The surface covered by this binder was a stretch of beta strands and neighbouring loops on a NifU N-terminal domain-containing protein from Phycisphaerales. The binder was a helical miniprotein of 91 residues.

Target sequence: MPYNVVEFQETPNPHAMKCVLDRAIAESPRSYFSREQAAADPLASSLFALEGVTNVLMLGNFVTVSKAPGASWKALKAGVERAMKAAT

Starting binder: NEEGIEIGVEDLRKLIEELKRDPEKYDEFMHDVGHAVMAGVLDEEAIRLMLRQLARLVYGERGNRVSERRLRRLVKDFRPIVLEELRRRRQ

Predicted structure:
């Protein structure tokens, strides 16, 4: 089921970005600190497939994506939009 | 008490202490809230969702019966309590 990213919001952590969605994705938190933890969650796995993603948090109507130092937010924002729209 | 769950400030501290009796659930909760704190995304809506999750972890599906009004009353107290608990965990 696709999601559209309505807004990217900066956070106090420069290596984390809050991705606000057009509808709720998780009533209970879903938090992943590695690709291995995300293996059973197809959407989280697709986010970890993006280069440099280190953490994913899904809660309410947002997804927070964290990145390795040196990874590009411009590339990651585009990748996140594609992954959320491709969600099934 | 309608067999429902009334959550006050003292009850919030008690819920966290009760959750510690199940280390896996406690670690799961603190993992999630710690992530939200670290990312700076623990706003009022996120806090209400975390409070509901805490109630579910302690009371099972009965935690779904805590009213939204009750949860909203706990929002401002939630952050300082979990920050204290996170600090305690680091030691």

In the starting design, which served as the first lead, the binder's second helix lay across the target's Ser31, Phe33 and Leu57. The loop after it sat by target Lys18, and the third helix reached target Leu59 and the loop from Glu27 to Pro29. Every structure and outcome described here was computed rather than measured.

## Variant 1: H31Y/D43L

The predicted consequence of H31Y/D43L was greatly weakened binding. In the binder, His31 had rested against target Phe33, and the loop residue Asp43 had formed a salt bridge with target Lys18. Leucine cannot pair with a charge and tyrosine needs more room than histidine, but the variant had no reliable pose in which to examine either explanation. The starting design stayed in place.

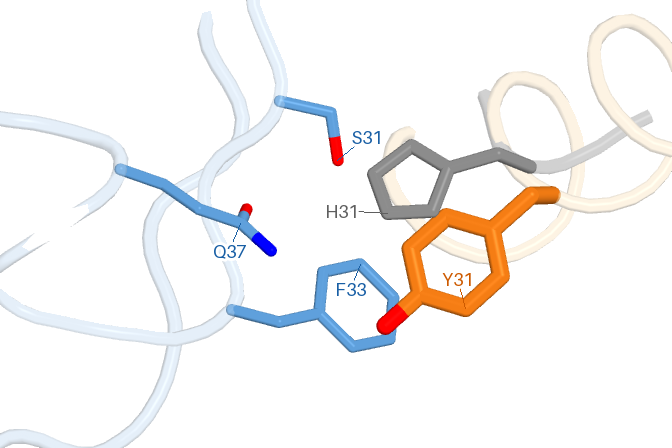
H31Y laid onto the earlier pose near target Ser31, Phe33 and Gln37, with the old side chain gray, the new one orange and target residues blue. Each close-up shows one of several predicted models, with close polar atoms joined by dashes; the description keeps to bonds found in a majority of the models.

## Variant 2: L49P/R56Q

Relative to the current lead, L49P/R56Q made a poorer predicted binder and was dropped. On the binder's third helix, Leu49 had packed against target Leu59, while Arg56 had made a salt bridge to target Glu27 and a hydrogen bond to Ser28. The new complex could not be modelled with confidence. Proline may have disturbed the helix, and glutamine removed the positive charge.

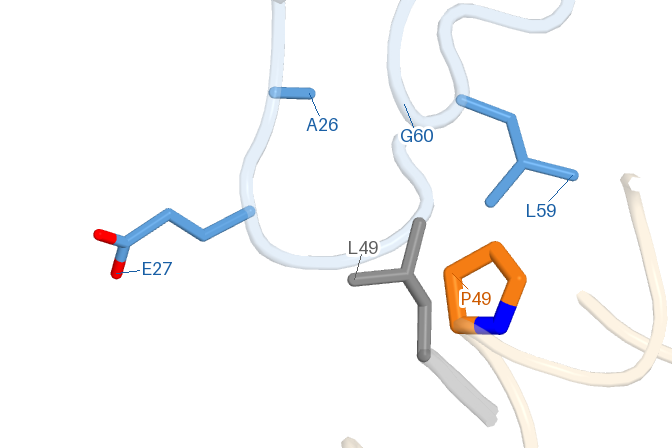
L49P beside target Glu27, Leu59 and Gly60.

## Variant 3: H35W/A39L/L49Y

After H35W/A39L/L49Y, the predicted affinity was far lower, and the lead was unchanged. Binder His35 had hydrogen-bonded to target Ser31 while nestling among Phe33, Asn55, Val56 and Leu57. Binder Ala39 had made a backbone hydrogen bond to target Thr11, and Leu49 had met target Leu59. All three replacements were larger, so crowding is plausible, though no trustworthy pose emerged to show it.

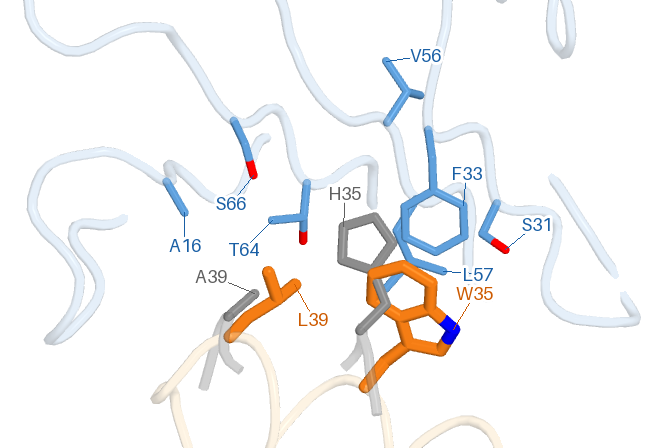
H35W and A39L among target Ala16, Ser31, Phe33, Leu57 and Thr64.

## Variant 4: A39R/E45N/L49A

As a variant of the current lead, A39R/E45N/L49A was computed to be a much weaker binder and was set aside. It put a long, charged side chain at binder position 39, near target Thr11, and trimmed the leucine that had packed on target Leu59. Binder Glu45 had only grazed target Asn61. With the resulting pose uncertain, the loss could not be assigned to any one change.

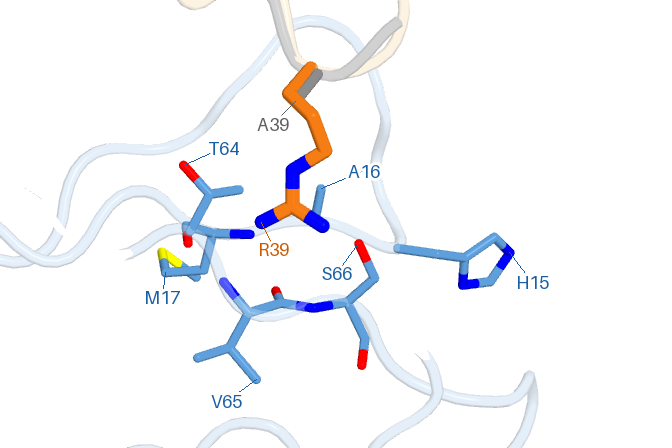
A39R laid onto the earlier pose near target Ala16, Thr64 and Ser66.

## Variant 5: E18I/D32N/M38D

E18I/D32N/M38D greatly strengthened predicted binding and became the current lead. Binder Asp32 had simply leaned on target Pro29. Asn32 kept that packing and added hydrogen bonds to the backbone of target Pro29 and Ser31, as well as to the serine's side chain. An amide can donate hydrogen bonds where a carboxylate cannot, which may suit this exposed piece of backbone.

Binder Met38 had hardly reached target Asn13, whereas Asp38 made a backbone hydrogen bond with it. Position 18, on the first helix, had no lasting target contact in either form. Elsewhere, binder Ala46 settled against target Leu59, and Gln53 lost its hydrogen bond to target Ser28. The three changes were carried forward together, with their separate contributions unknown.

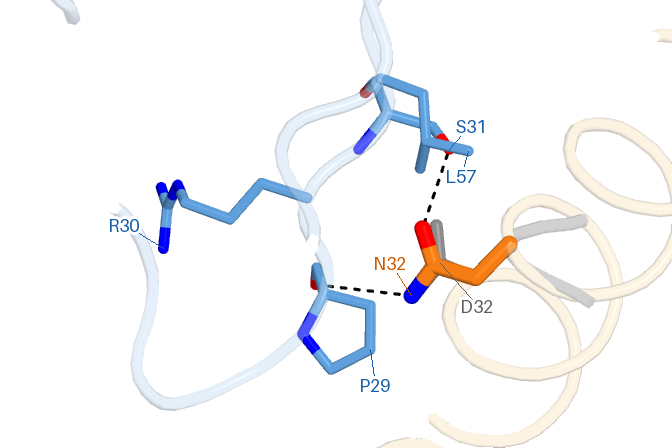
D32N beside target Pro29, Arg30, Ser31 and Leu57.

## Variant 6: M50G/R56K

Compared with the current lead, M50G/R56K was modelled as a far poorer binder and was not kept. Binder Met50 had lightly touched target Pro29 and Leu59, and glycine lost those contacts. Lys56 only brushed target Ser28, giving up the arginine's hydrogen bond there and its salt bridge to Glu27. Glycine also tends to destabilize helices, so the cost may have extended beyond the interface.

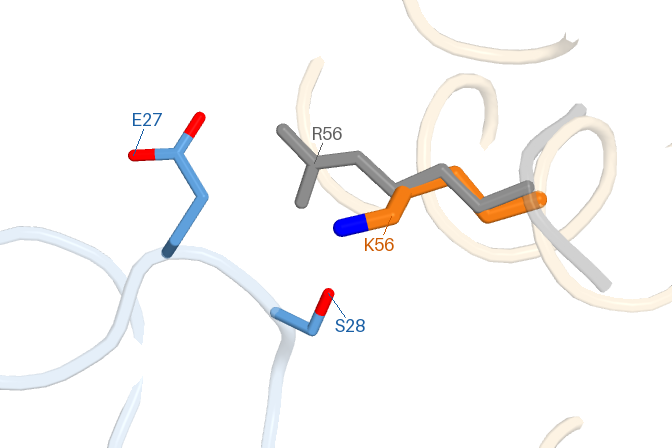
R56K near target Glu27 and Ser28.

## Variant 7: H31M

After H31M, the predicted affinity was higher, and this variant took over as the lead. Binder Met31 packed against target Phe33, just as the histidine had. A flexible, nonpolar side chain probably fits that aromatic ring better. Binder His35 also gained a hydrogen bond to target Asn55, and Val41 moved from target Phe62 to Thr11. Because this change came alone, the improvement can be credited to it.

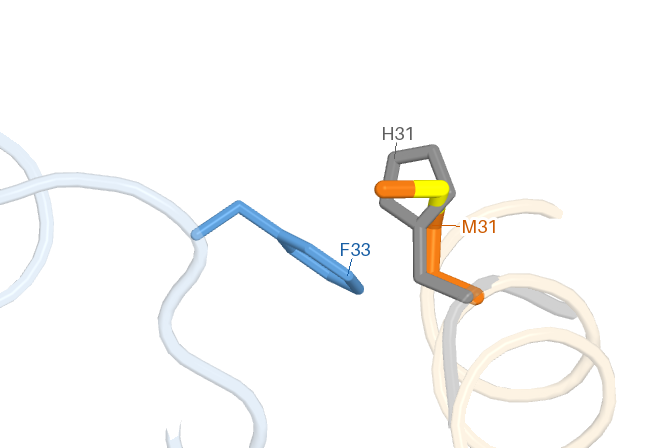
H31M against target Phe33.

## Variant 8: A39H/R56N

A39H/R56N was predicted to be about as effective a binder as the current lead, which stayed. Binder His39 kept the backbone hydrogen bond to target Thr11, packed on Ala16 and Thr64, and hydrogen-bonded to Asn55, Thr64 and Ser66. Meanwhile, the shorter Asn56 lost the arginine's hold on target Glu27 and Ser28.

Binder Met50 and Gln53 gained contacts with target Pro29, and Val41 swung back from target Thr11 to Phe62. Gains and losses may have cancelled, or neither change may have mattered much.

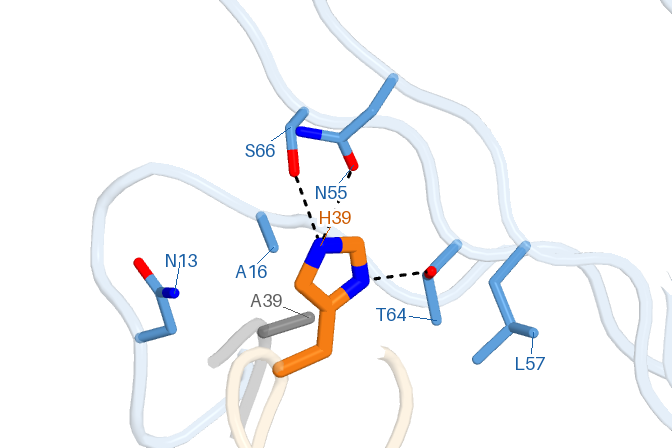
A39H among target Ala16, Asn55, Thr64 and Ser66.

## Variant 9: H35R/E45H/R56I

The computed consequence of H35R/E45H/R56I was sharply weakened binding, so it went no further. Binder His35 had been hydrogen-bonding to target Ser31 and Asn55 in a snug site that a long arginine may not fit. Isoleucine at 56 could not replace the salt bridge to target Glu27, and binder Glu45 had only skimmed target Asn61 and Phe62. The model found no dependable pose, leaving the cause open.

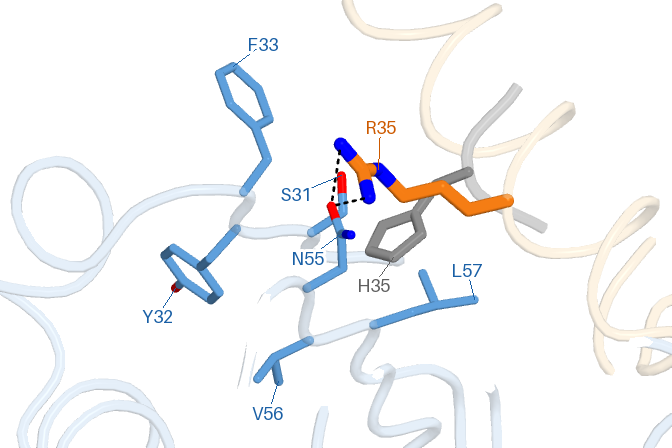
H35R among target Ser31, Phe33, Asn55 and Leu57.

## Variant 10: A36P/E45H/Q53E

A36P/E45H/Q53E made a much poorer predicted binder than the current lead and was discarded. The whole pose shifted. Binder positions 36 and 45 lost their faint contacts, with target Leu57 and with Asn61 and Phe62 respectively. Gln53 had packed on target Pro29, but Glu53 ended up just touching Pro12.

Binder His35 also lost its bond to target Asn55, and Asp43 its salt bridge to target Lys18. A proline directly after His35 may have distorted the second helix.

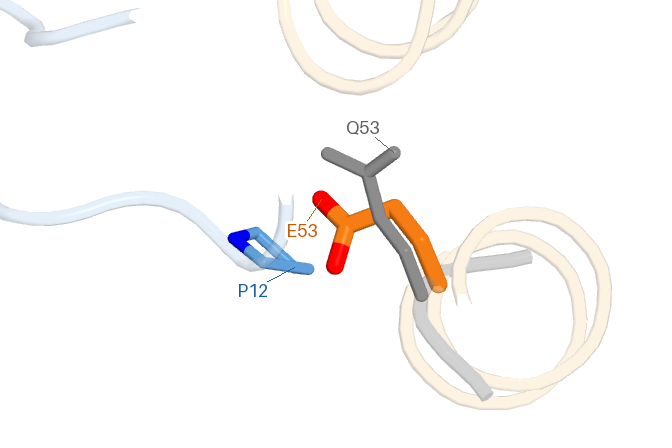
Q53E near target Pro12, with the old binder laid onto the new pose.

## Variant 11: G40T/D43S/L49F

With G40T/D43S/L49F, the modelled affinity was far lower, and the lead held. Binder Gly40 had only grazed target Thr11 and Pro12, while Thr40 hydrogen-bonded to the former and packed on the latter. Phe49 kept the leucine's contact with target Leu59 and added Gly60.

Against those additions, Ser43 could not maintain the salt bridge to target Lys18, and binder His35 lost its hydrogen bond to target Asn55. The binder's loop may also need glycine's flexibility at position 40.

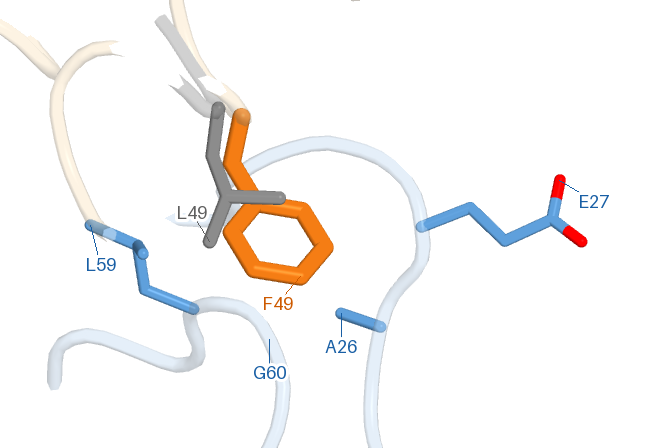
L49F beside target Glu27, Leu59 and Gly60.

## Variant 12: E3D/A55I

E3D/A55I was computed to be a stronger binder and became the new lead. Neither binder position 3, near the N terminus, nor position 55, on the third helix, had a persistent target contact before or after. Binder Val41 shifted from target Thr11 to Lys18, but the contacts do not explain the gain. An effect on the binder's own fold is possible.

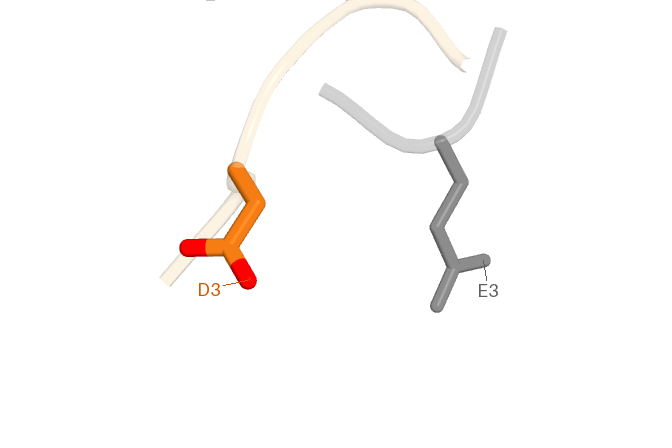
E3D, with the old binder laid onto the new pose and no target residue close enough to draw.

## Variant 13: M31Y/A39V/G40L

M31Y/A39V/G40L greatly weakened predicted binding and was not carried forward. Binder Tyr31 still packed on target Phe33, as methionine had. Val39 touched target Ala16 and Thr64 but lost the backbone hydrogen bond to Thr11, and Leu40 pressed on target Pro12, which glycine had only brushed. Binder Arg56 also stopped packing on target Glu27.

Since histidine had been accommodated at 39, size alone seems an unlikely problem there. Valine's branching or the loss of Gly40 may have unsettled the end of the helix.

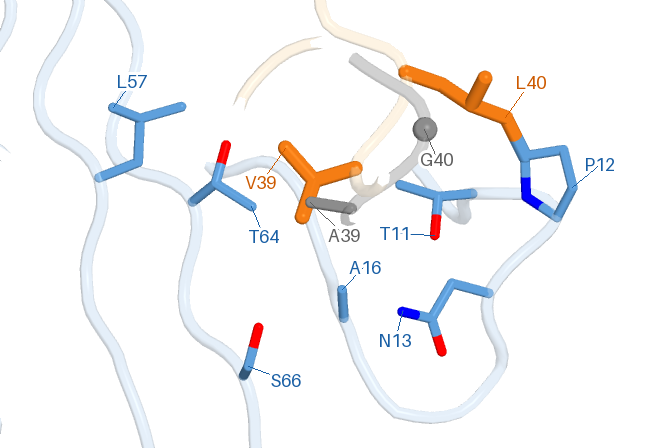
A39V and G40L near target Thr11, Pro12, Ala16 and Thr64.

## Variant 14: R56K

Relative to the current lead, R56K made a roughly equivalent predicted binder, so arginine was retained. Binder Arg56 had packed on target Glu27 and hydrogen-bonded to its backbone and to Ser28, whereas lysine made only glancing contact with both. Those bonds apparently contributed little. This points to M50G as the likelier source of the loss in variant 6, although that variant was built on an earlier lead.

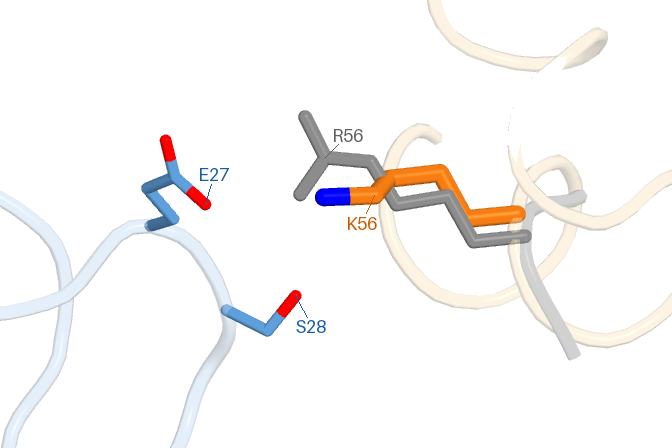
R56K beside target Glu27 and Ser28.

## Variant 15: H35W/D38T

After H35W/D38T, the expected affinity was much lower, and the lead stood. Binder Thr38 preserved the backbone hydrogen bond to target Asn13. Trp35 still packed on target Phe33 and Asn55, but lost the histidine's hydrogen bonds to Ser31 and Asn55 and its packing on Ser31, Val56 and Leu57. Binder Val41 also left target Lys18. The larger ring at 35 is the likelier cause, though it was never tested alone.

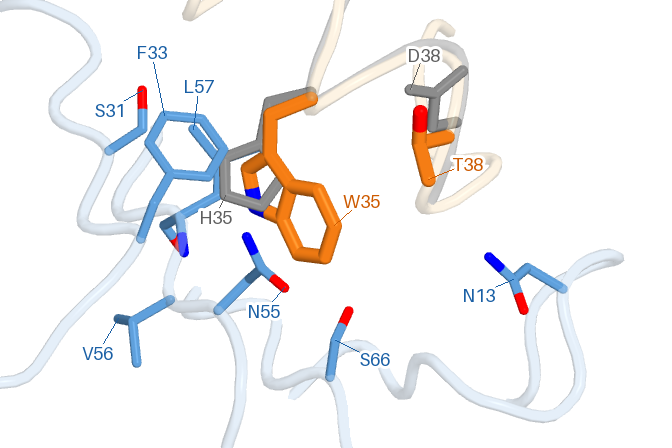
H35W and D38T near target Asn13, Ser31, Phe33, Asn55 and Leu57.

## Variant 16: M31S/A39G

M31S/A39G was modelled as a weaker binder than the current lead and was not adopted. The binder's small, polar Ser31 scarcely reached target Phe33, where methionine had packed. Gly39 lost the backbone hydrogen bond to target Thr11, perhaps because glycine loosened the helix. Further away, binder Asp43 lost its salt bridge to target Lys18, and Arg56 its packing on target Glu27.

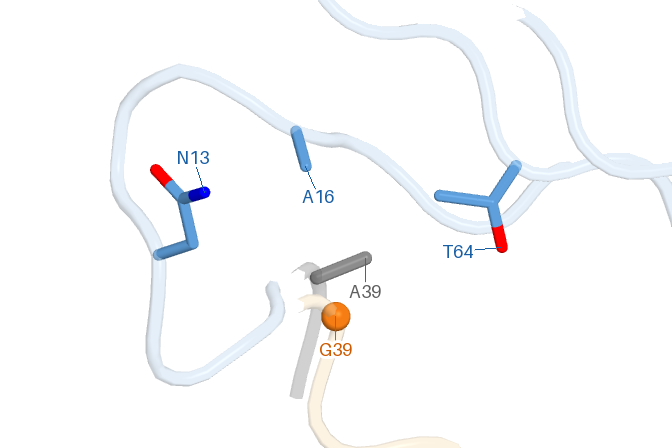
A39G near target Asn13, Ala16 and Thr64.

## What the target wants from a binder

The best design was variant 12, carrying E3D/E18I/H31M/D32N/M38D/A55I. It had a confidently modelled interface and was predicted to bind far better than the starting design.

Final binder: NEDGIEIGVEDLRKLIEILKRDPEKYDEFMMNVGHAVDAGVLDEEAIRLMLRQLIRLVYGERGNRVSERRLRRLVKDFRPIVLEELRRRRQ

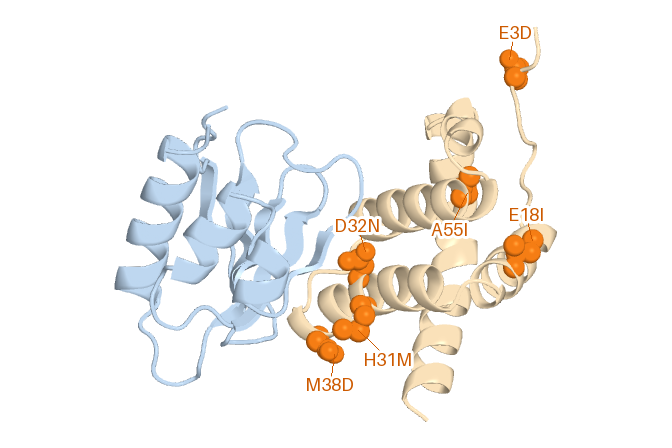
The final complex, with the target pale blue, the binder pale orange and side chains that differ from the start shown as orange spheres.

The predictions favor an interface centered on the binder's second helix. Position 35 appears to need a compact, hydrogen-bonding ring like histidine, which reaches target Ser31 and Asn55 while packing on Phe33, Val56 and Leu57. Position 31 favors flexible, nonpolar methionine against target Phe33. Asn32, bonding to target Pro29 and Ser31, and Asp38, by target Asn13, arrived together in the largest predicted step forward.

Around that center, the models favor keeping the backbone hydrogen bond from position 39 to target Thr11, as alanine and histidine did. They also favor glycine at 40, an acidic residue at 43 opposite target Lys18, leucine at 49 against target Leu59, and methionine at 50. Position 56 accepted either arginine or lysine.

The predictions argue against tryptophan or arginine at 35, tyrosine or serine at 31, and proline or glycine within the contacting helices, although all of these were tried only alongside other changes. Added contacts did not reliably improve predicted binding when existing ones were lost along the way.